# Minibinder design against an actinomycete cAMP-binding domain

The starting design is an 85-residue helical minibinder that rests its second and third helices against the target, a cAMP-binding domain from Actinomycetota of the kind found in CRP and protein kinase A regulatory subunits.

Target sequence: MEWSTLSMISDKERRELLAVARRRKFRRNEVLFHEGDPANSLHLIESGHVSVRVTTGAGDSVTLAVLGPGETVGELALLEADPSKAVRSATVTALEGCETLSLQRDRFDALRQQYPRVDRVLAELLANEVRRLNGRLLEFLYLPADKRVLRRLATLARAYDDGRTRPVAVPLTQEVIASLAGTSRPTTNQALRAVEEAGIIAIGRSKIEILNPAALVRKAR

Starting design: DDDDDNDERSRRIRALYARFERPFDPALASVSNPEVRAFIRLLRRAARRLFNFVMASDGGPSDYRILEAAFDSLDDILDLLRRRR

The predicted pose of the binder on its target:
């Protein structure tokens, strides 16, 4: 799992980046930044989870991802060569109370200049973003909606897995899961009920418990 | 001495990017699903950012390999996009 930019750099580089970052707190439903805003910082998620959404037009949107501790948001827009074109490509919203470590653009750029290896990491992250978007697009073209729902749920199970708590709980509504899968709430409910009937998950109030993660992954293939 | 060698790699990479970029406008014209269109636009932006980032950087061989590998992975999706009406 490549869920942290900081895991790819040396301990010394990591400590220096963290020393200049500023702590931020966000309440549930608070927006970290809006699509189209000037990009002036990045955030490393220390606790909590955020949604990443992009507009599709006419007030509609698609949810690209749910990100949790150890992951970053907003860094890729800072890599735009022309700063006047560096705008947020998505809206990022806290799904629960979140704490982030925020790094301003000028501090980020200084770190890149001081440690050239950081740019190699960033190139890999950009390449990974291209591959991830390609994979999501292939899913839309080739997979039926129920499979897309299960793949998104399996991904969410990993994002909410803290390594201790069992069963893993995904504290999201079916509306959020439907948005991630690019399908309707009723289609999402049908897919989730089928795997609940098989004993793979338990559907609760605004949460889904993953009772059998291996079976979920198999069904999502 | 590395200027001329980098010029040849740069020409190769620009050719790869041009091959990738050409199909996006026809693909967007042919796809009506709003979610698919959104992902196509995001993919185009991400690929452009990767290309611009690699071309603006110091440009070691590993940077060009990262770009080549990412664009090679896109050939299948671009072919599929051209086939959809």
């Amino acid at each position: 799992m490549e869920w942290s930019t900081l895991s790819m750099i040396s301990d010394k580089e990591r400590r220096e980046l963290l020393a200049v970052a500023r702590r931020r707190k966000f309440r549930r439903n608070e927006v970290l930044f809006h699509e189209g805003d000037p990009a002036n910082s990045l955030h490393l998620i220390e606790s909590g989870h955020v949604s990443v959404r992009v507009t599709t037009g006419a007030g509609d949107s698609v949810t690209l991802a749910v990100l949790g501790p150890g992951e970053t948001v907003g860094e890729l827009a800072l890599l735009e060569a022309d700063p006047s074109k560096a705008v947020r490509s998505a809206t990022v919203t806290a799904l629960e109370g979140c704490e982030t470590l925020s790094l301003q653009r000028d501090r980020f750029d200084a770190l890149r200049q001081q440690y050239p290896r950081v740019d190699r990491v960033l190139a890999e992250l950009l390449a990974n973003e291209v591959r991830r978007l390609n994979g999501r697009l292939l899913e839309f073209l080739y997979l039926p909606a129920d499979k897309r729902v299960l793949r998104r749920l399996a991904t969410l199970a990993r994002a909410y897995d803290d390594g201790r708590t069992r069963p893993v709980a995904v504290p999201l509504t079916q509306e959020v899961i439907a948005s991630l899968a690019g399908t309707s709430r009723p289609t999402t409910n049908q897919a989730l009920r089928a795997v609940e009937e098989a004993g793979i998950i338990a559907i609760g109030r605004s949460k889904i418990e993953i009772l059998n993660p291996a079976a979920l992954v198999r069904k999502a293939r | 001495d590395d200027d001329d060698d980098n010029d040849e790699r740069s020409r190769r990479i620009r050719a790869l990017y041009a091959r990738f970029e050409r199909p996006f406008d026809p693909a967007l014209a042919s796809v009506s699903n709003p979610e698919v269109r959104a992902f196509i636009r995001l993919l185009r932006r991400a690929a452009r950012r990767l290309f611009n980032f690699v071309m603006a950087s110091d440009g070691g061989p590993s940077d060009y390999r990262i770009l080549e590998a990412a664009f090679d992975s896109l050939d299948d999706i671009l072919d599929l996009l051209r086939r959809r009406r």

Binder helix 2 lays V36, F39, L43, L50 and F53 along a mostly nonpolar helical stretch of the target, from D119 to F140. Binder helix 3 meets the same stretch through I66, A70 and I77. Salt bridges join binder R48 and R49 to target E80, and binder D63 to target R120.

All structures and all gains or losses in binding are computed, not measured. Each trial mutates the parent sequence, meaning the best design up to that point.

## Trial 1: F39H/A46I

Binder F39 sits among target V62, L64, L133, R136, L137 and F140, while binder A46 only grazes E129, V130 and L133. Against the parent sequence, the pair is predicted to be worse, and it is dropped.

H39 keeps only L64, L137 and F140, and I46 presses on target L76, L126, E129 and V130. A polar ring may suit the greasy pocket poorly, or isoleucine may crowd a tight spot.

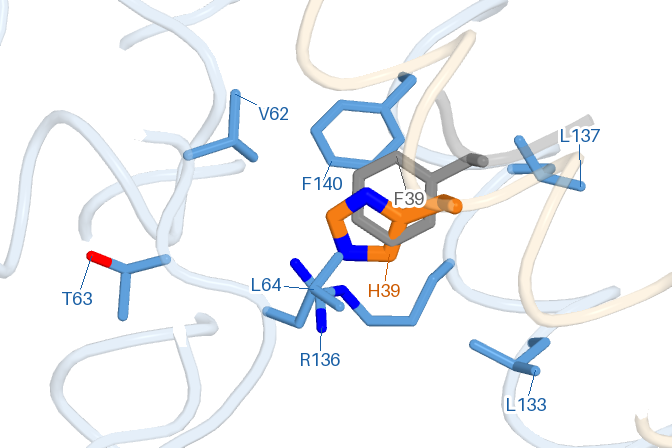
F39H with target V62, L64, L133, L137 and F140; in the close-ups the old side chain is gray, the new one orange and the target blue. In every panel, a dashed line is a polar contact in that particular model; the text counts only contacts that most of the models share.

## Trial 2: F39L/L50M

Here F39, in the same pocket, is changed together with binder L50, which lies on target L126 and A127. Predicted binding is greatly diminished, and the parent sequence stays.

L39 touches only target R136, L137 and F140, while M50 keeps the leucine's partners and adds V130. Methionine's flexibility may be a cost, but this trial cannot separate the two mutations.

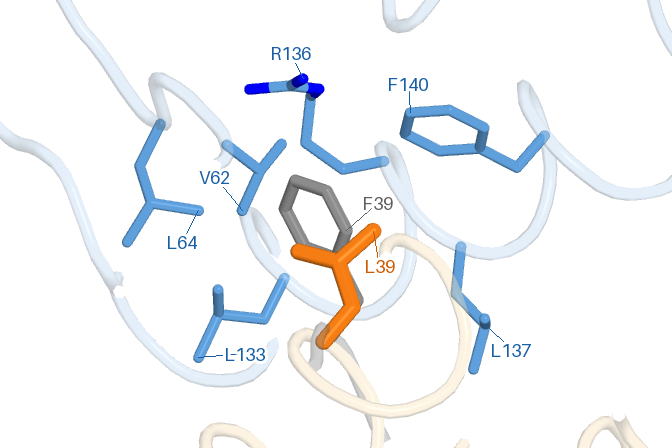
F39L with target V62, L64, L133, R136, L137 and F140.

## Trial 3: A46P/G60Q/D63E

Binder A46 lightly touches the target helix, G60 lies in a loop without a lasting contact, and D63 pairs with target R120. Per the model, binding falls sharply, so the mutations are discarded.

The binder can no longer be placed reliably on the target. Proline lacks a backbone NH and may disrupt helix 2, though the other mutations could contribute.

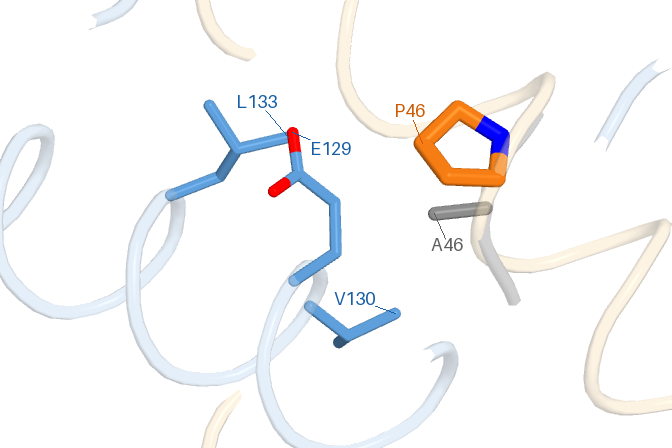
A46P with target E129, V130 and L133.

## Trial 4: E35Q/F39L/L74S

Consider binder E35, which rests on target V62 and F140, along with F39 in its pocket and L74, which brushes target N134. With all three changed, predicted affinity is raised, and this becomes the parent sequence.

Q35 keeps the same partners, L39 again touches R136, L137 and F140, and S74 makes no stable contact. Binder R84 gains a hydrogen bond to the backbone of target L141. Removing a charge beside nonpolar residues may help. Leucine is evidently workable at 39, which makes L50M the likelier culprit in trial 2.

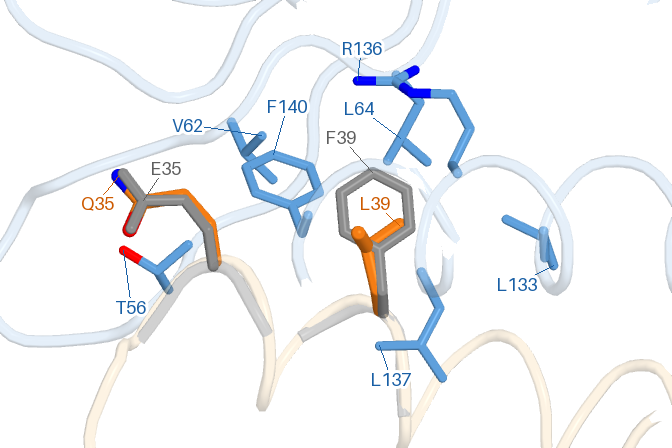
F39L and E35Q with target V62, L64, L133, R136, L137 and F140.

## Trial 5: F20L/A38I

Binder F20 reaches from helix 1 to target V130, and binder A38 skims T55, T56 and V62. The variant is predicted to be about equivalent to the parent sequence and is not kept.

L20 loses its contact. I38 settles on target V54, T56, V62 and L64, but binder L42 lets go of V54 and L64. The gains and losses may cancel.

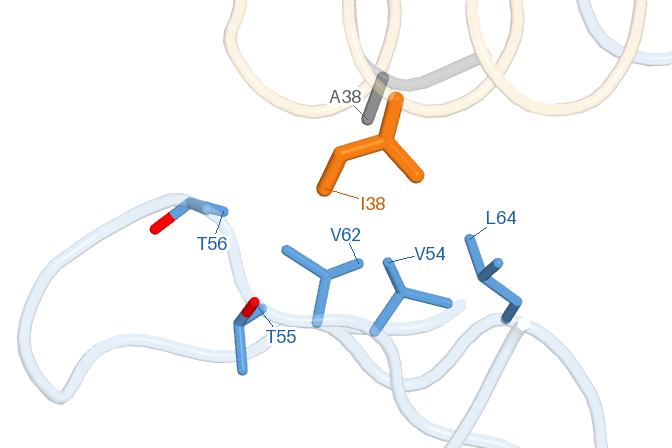
A38I with target V54, T55, T56, V62 and L64.

## Trial 6: P34T/L50Y/F53R

Binder P34 is just within reach of target T56, L50 lies on L126 and A127, and F53 covers L79, D119, L122, A123 and L126. Modelled binding is severely weakened by these mutations, and the parent sequence stands.

T34 and Y50 keep their predecessors' partners. R53 forms a salt bridge with target D119, but gives up the three leucines and comes near the positive R112. The ion pair probably cannot repay the lost nonpolar packing, and tyrosine may also fit poorly.

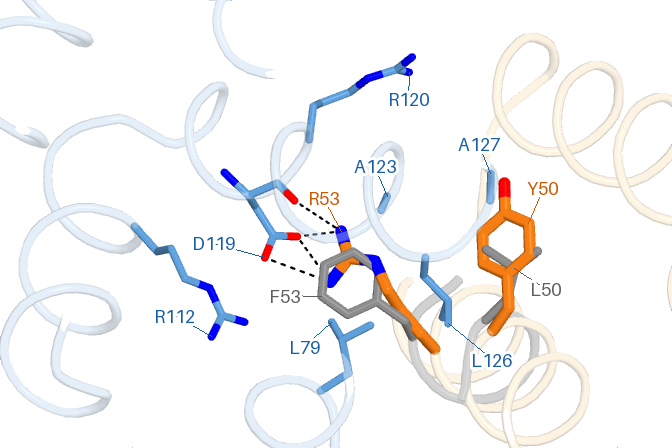
F53R and L50Y with target L79, R112, D119, A123, L126 and A127.

## Trial 7: R37Q/A70L

Binder R37 has no consistent target partner, and binder A70 touches target A127 and V130. In the model, binding moves upward, and the variant becomes the parent sequence.

Q37 also stays clear of the target, while L70 spans A127 and R131, plausibly covering more of the helix than alanine can. Elsewhere, binder N33 hydrogen-bonds to the backbone of target G182, and Q35 to the backbones of T63 and L180, although binder I66 loses A123 and E124. Neither mutation is tested alone, so the credit is shared.

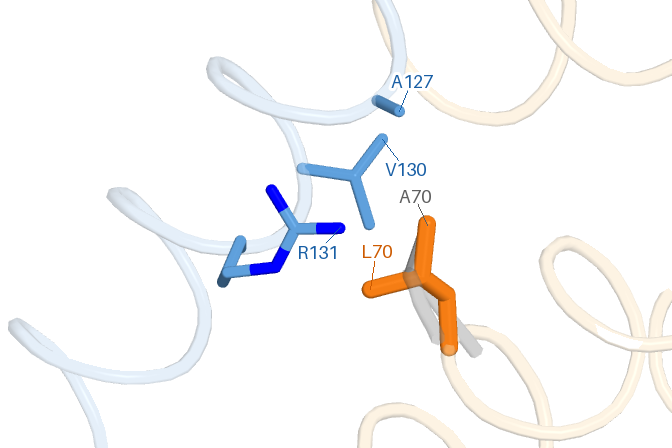
A70L with target A127, V130 and R131.

## Trial 8: N52E/S73Q/L80E

Take binder N52, which makes no regular contact, S73, which grazes target N134, and L80, which leans on target L141. Mutating them neither raises nor lowers predicted affinity appreciably, so the parent sequence is retained.

Q73 hydrogen-bonds to N134, and the binder's new E80 still lies on L141. E52, however, sits near the target's own E80, and that repulsion may offset the added bond.

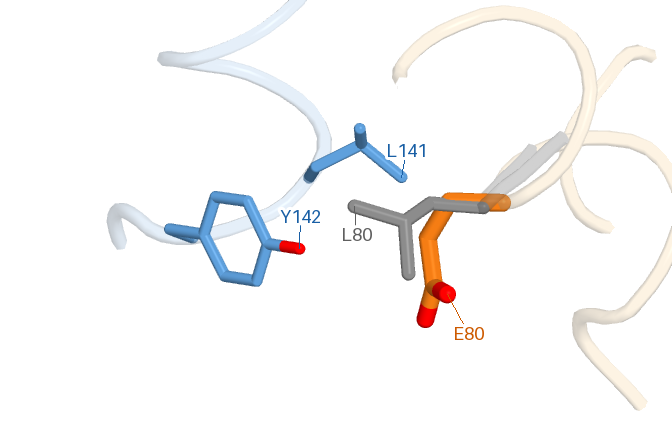
L80E with target L141 and Y142.

## Trial 9: N33H/L42M/D75S

Binder N33 bonds to the backbone of target G182, L42 rests on target L64 and L133, and D75 is away from the contacts. The prediction is worse than for the parent sequence, which remains in place.

H33 preserves the bond, and S75 touches nothing steadily. M42 extends to target S89, while binder R45 loses its hydrogen bond to that serine. The longer side chain may be displacing the arginine.

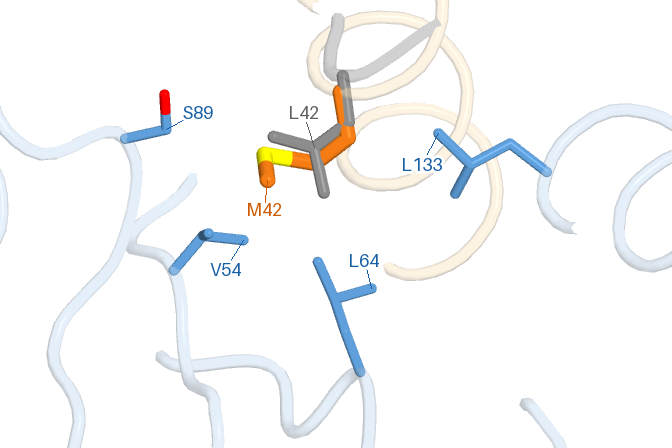
L42M with target V54, L64, S89 and L133.

## Trial 10: I13L/N52E

Neither binder I13, in helix 1, nor N52 has a persistent target contact. Computed binding is diminished by the pair, and it is set aside.

The new residues do not engage the target either. Binder R41 loses a salt bridge to target E35, and R45 its bond to S89, while some packing appears around binder R49, L50 and F53. These shifts offer no direct explanation.

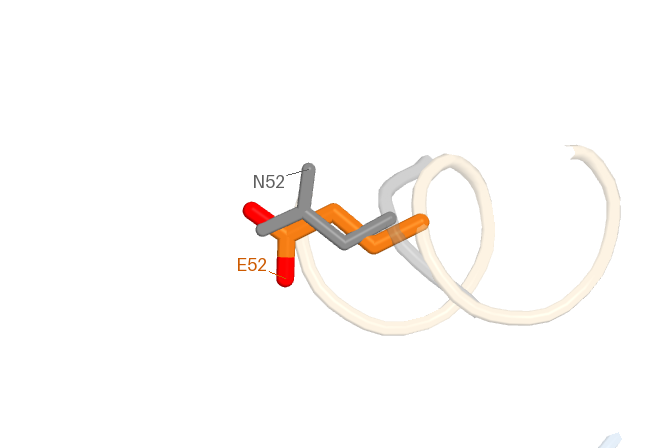
N52E, with no target residue near enough to be drawn.

## Trial 11: Q35T/S74G

Binder Q35 bonds to the backbones of target T63 and L180 and lies against F140 and G182. Binder S74, in the current parent sequence, bonds to target N134. Per the model, binding drops steeply, and neither mutation is carried forward.

T35 touches only V62 and F140, G74 loses N134, and binder N33 loses its bond to G182. Threonine is probably too short to replace the glutamine, and glycine both removes a hydroxyl and tends to loosen helices.

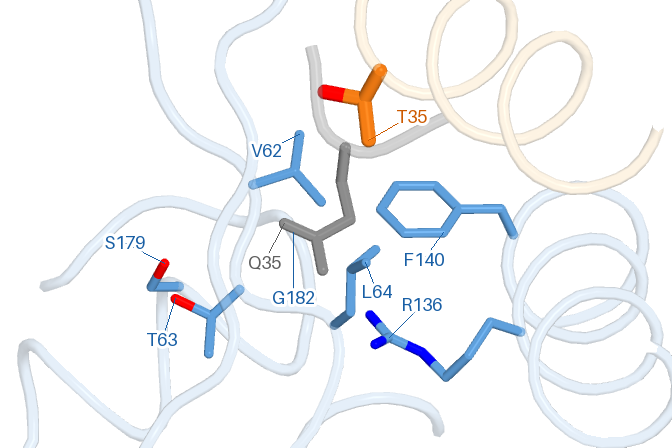
Q35T with target V62, T63, F140, S179 and G182.

## Trial 12: R49I/F53R/I77F

Consider three well-connected binder residues. R49 pairs with target E80 and lies across L76, A77 and L126; F53 covers L79, D119, A123 and L126; I77 meets N134, L137 and L138. Predicted affinity is greatly lowered, and the parent sequence is unchanged.

I49 touches L76, L79 and E80 but cannot form the salt bridge. R53 holds only a hydrogen bond to the D119 backbone, while F77 adds L141. As in trial 6, stripping the ring from the nonpolar patch at 53 is a likely cost.

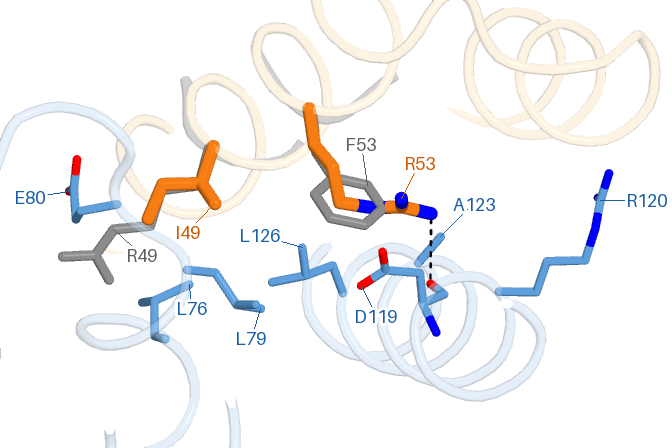
R49I and F53R with target L76, L79, E80, D119, A123 and L126.

## Trial 13: R45L/S74G/L80E

Binder R45 hydrogen-bonds to target S89, S74 bonds to N134, and L80 sits on L141. Compared with the parent sequence, the variant is predicted to be worse and is not adopted.

L45 and G74 make only glancing contact, while binder E80 stays on L141. Since L80E also appears in the neutral trial 8, the two lost hydrogen bonds are the likelier cause.

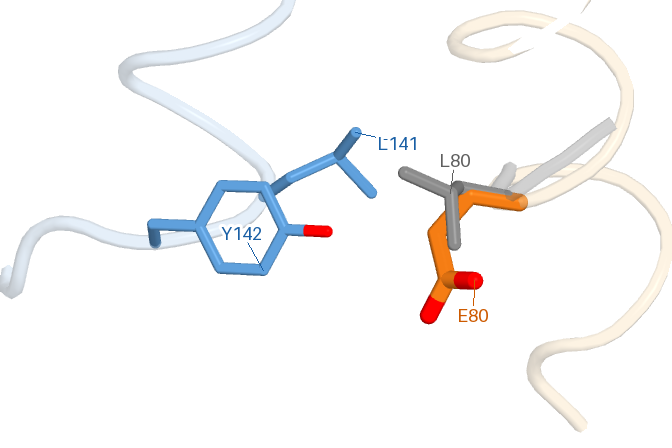
L80E with target L141 and Y142.

## Trial 14: L39F/A46P/R49P

Here binder L39 touches target L64, R136, L137 and F140, A46 sits lightly against the target helix, and R49 bridges to target E80. Expected binding is drastically reduced, so the parent sequence is kept.

As in trial 3, no trustworthy placement emerges. Phenylalanine at 39 is compatible with the starting complex, so suspicion falls on the two prolines within helix 2.

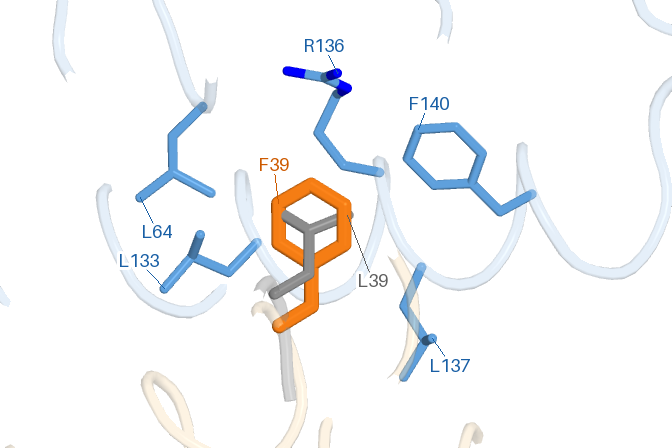
L39F with target L64, L133, R136, L137 and F140.

## Trial 15: L50R/L80A

Binder L50 lies on target L126 and A127, and L80 on target L141. Modelled binding moves far downward, and the mutations are not kept.

R50 bonds to the backbone of A123 and still touches L126, but leaves A127. A80 contacts L141 and Y142. Binder N33 and Q35 lose their bonds to the target backbone. A charge on this nonpolar patch may shift helix 2, though the methionine and tyrosine variants suggest that shape matters too.

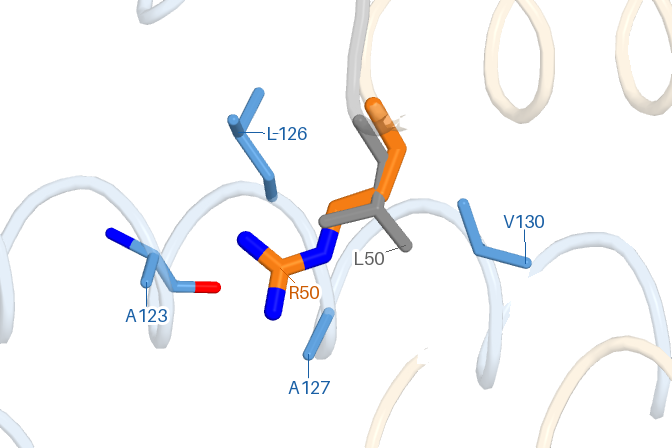
L50R with target A123, L126, A127 and V130.

## The final design and what the target wants

The best design comes from trial 7 and carries E35Q/R37Q/F39L/A70L/L74S. It is predicted to bind far better than the starting design, with a confidently modelled interface.

Final design: DDDDDNDERSRRIRALYARFERPFDPALASVSNPQVQALIRLLRRAARRLFNFVMASDGGPSDYRILEALFDSSDDILDLLRRRR

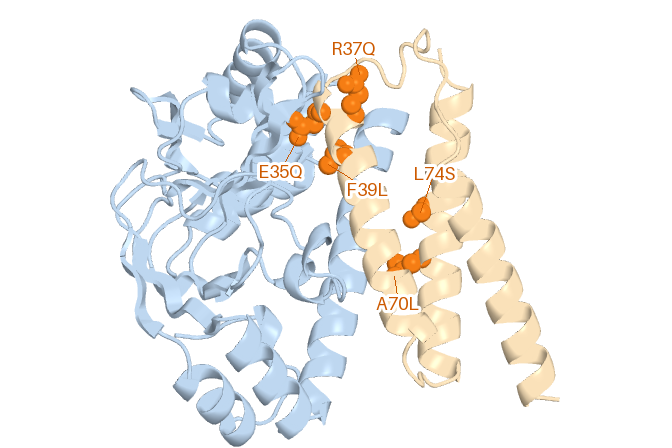
The final complex, with the target pale blue, the binder pale orange and the side chains that differ from the start as orange spheres.

The predictions favor a nonpolar stripe along the target helix, formed by binder L39, L42, L43, L50 and F53 on helix 2 and L70 and I77 on helix 3. Position 39 accommodates leucine or phenylalanine, while every variant replacing L50 or F53 fares much worse.

Around that stripe, they favor polar side chains that reach specific partners: binder N33 and Q35 for the target backbone at G182, T63 and L180, R45 for S89, and S74 for N134. Binder R48 and R49 pair with target E80, R41 with target E35, and D63 with target R120.

They favor keeping alanine at 46 and avoiding proline within helix 2, arginine at 50 or 53, and glycine at 74. Added contacts alone do not ensure a predicted gain. Because every trial combines mutations, these preferences for individual positions remain inferences.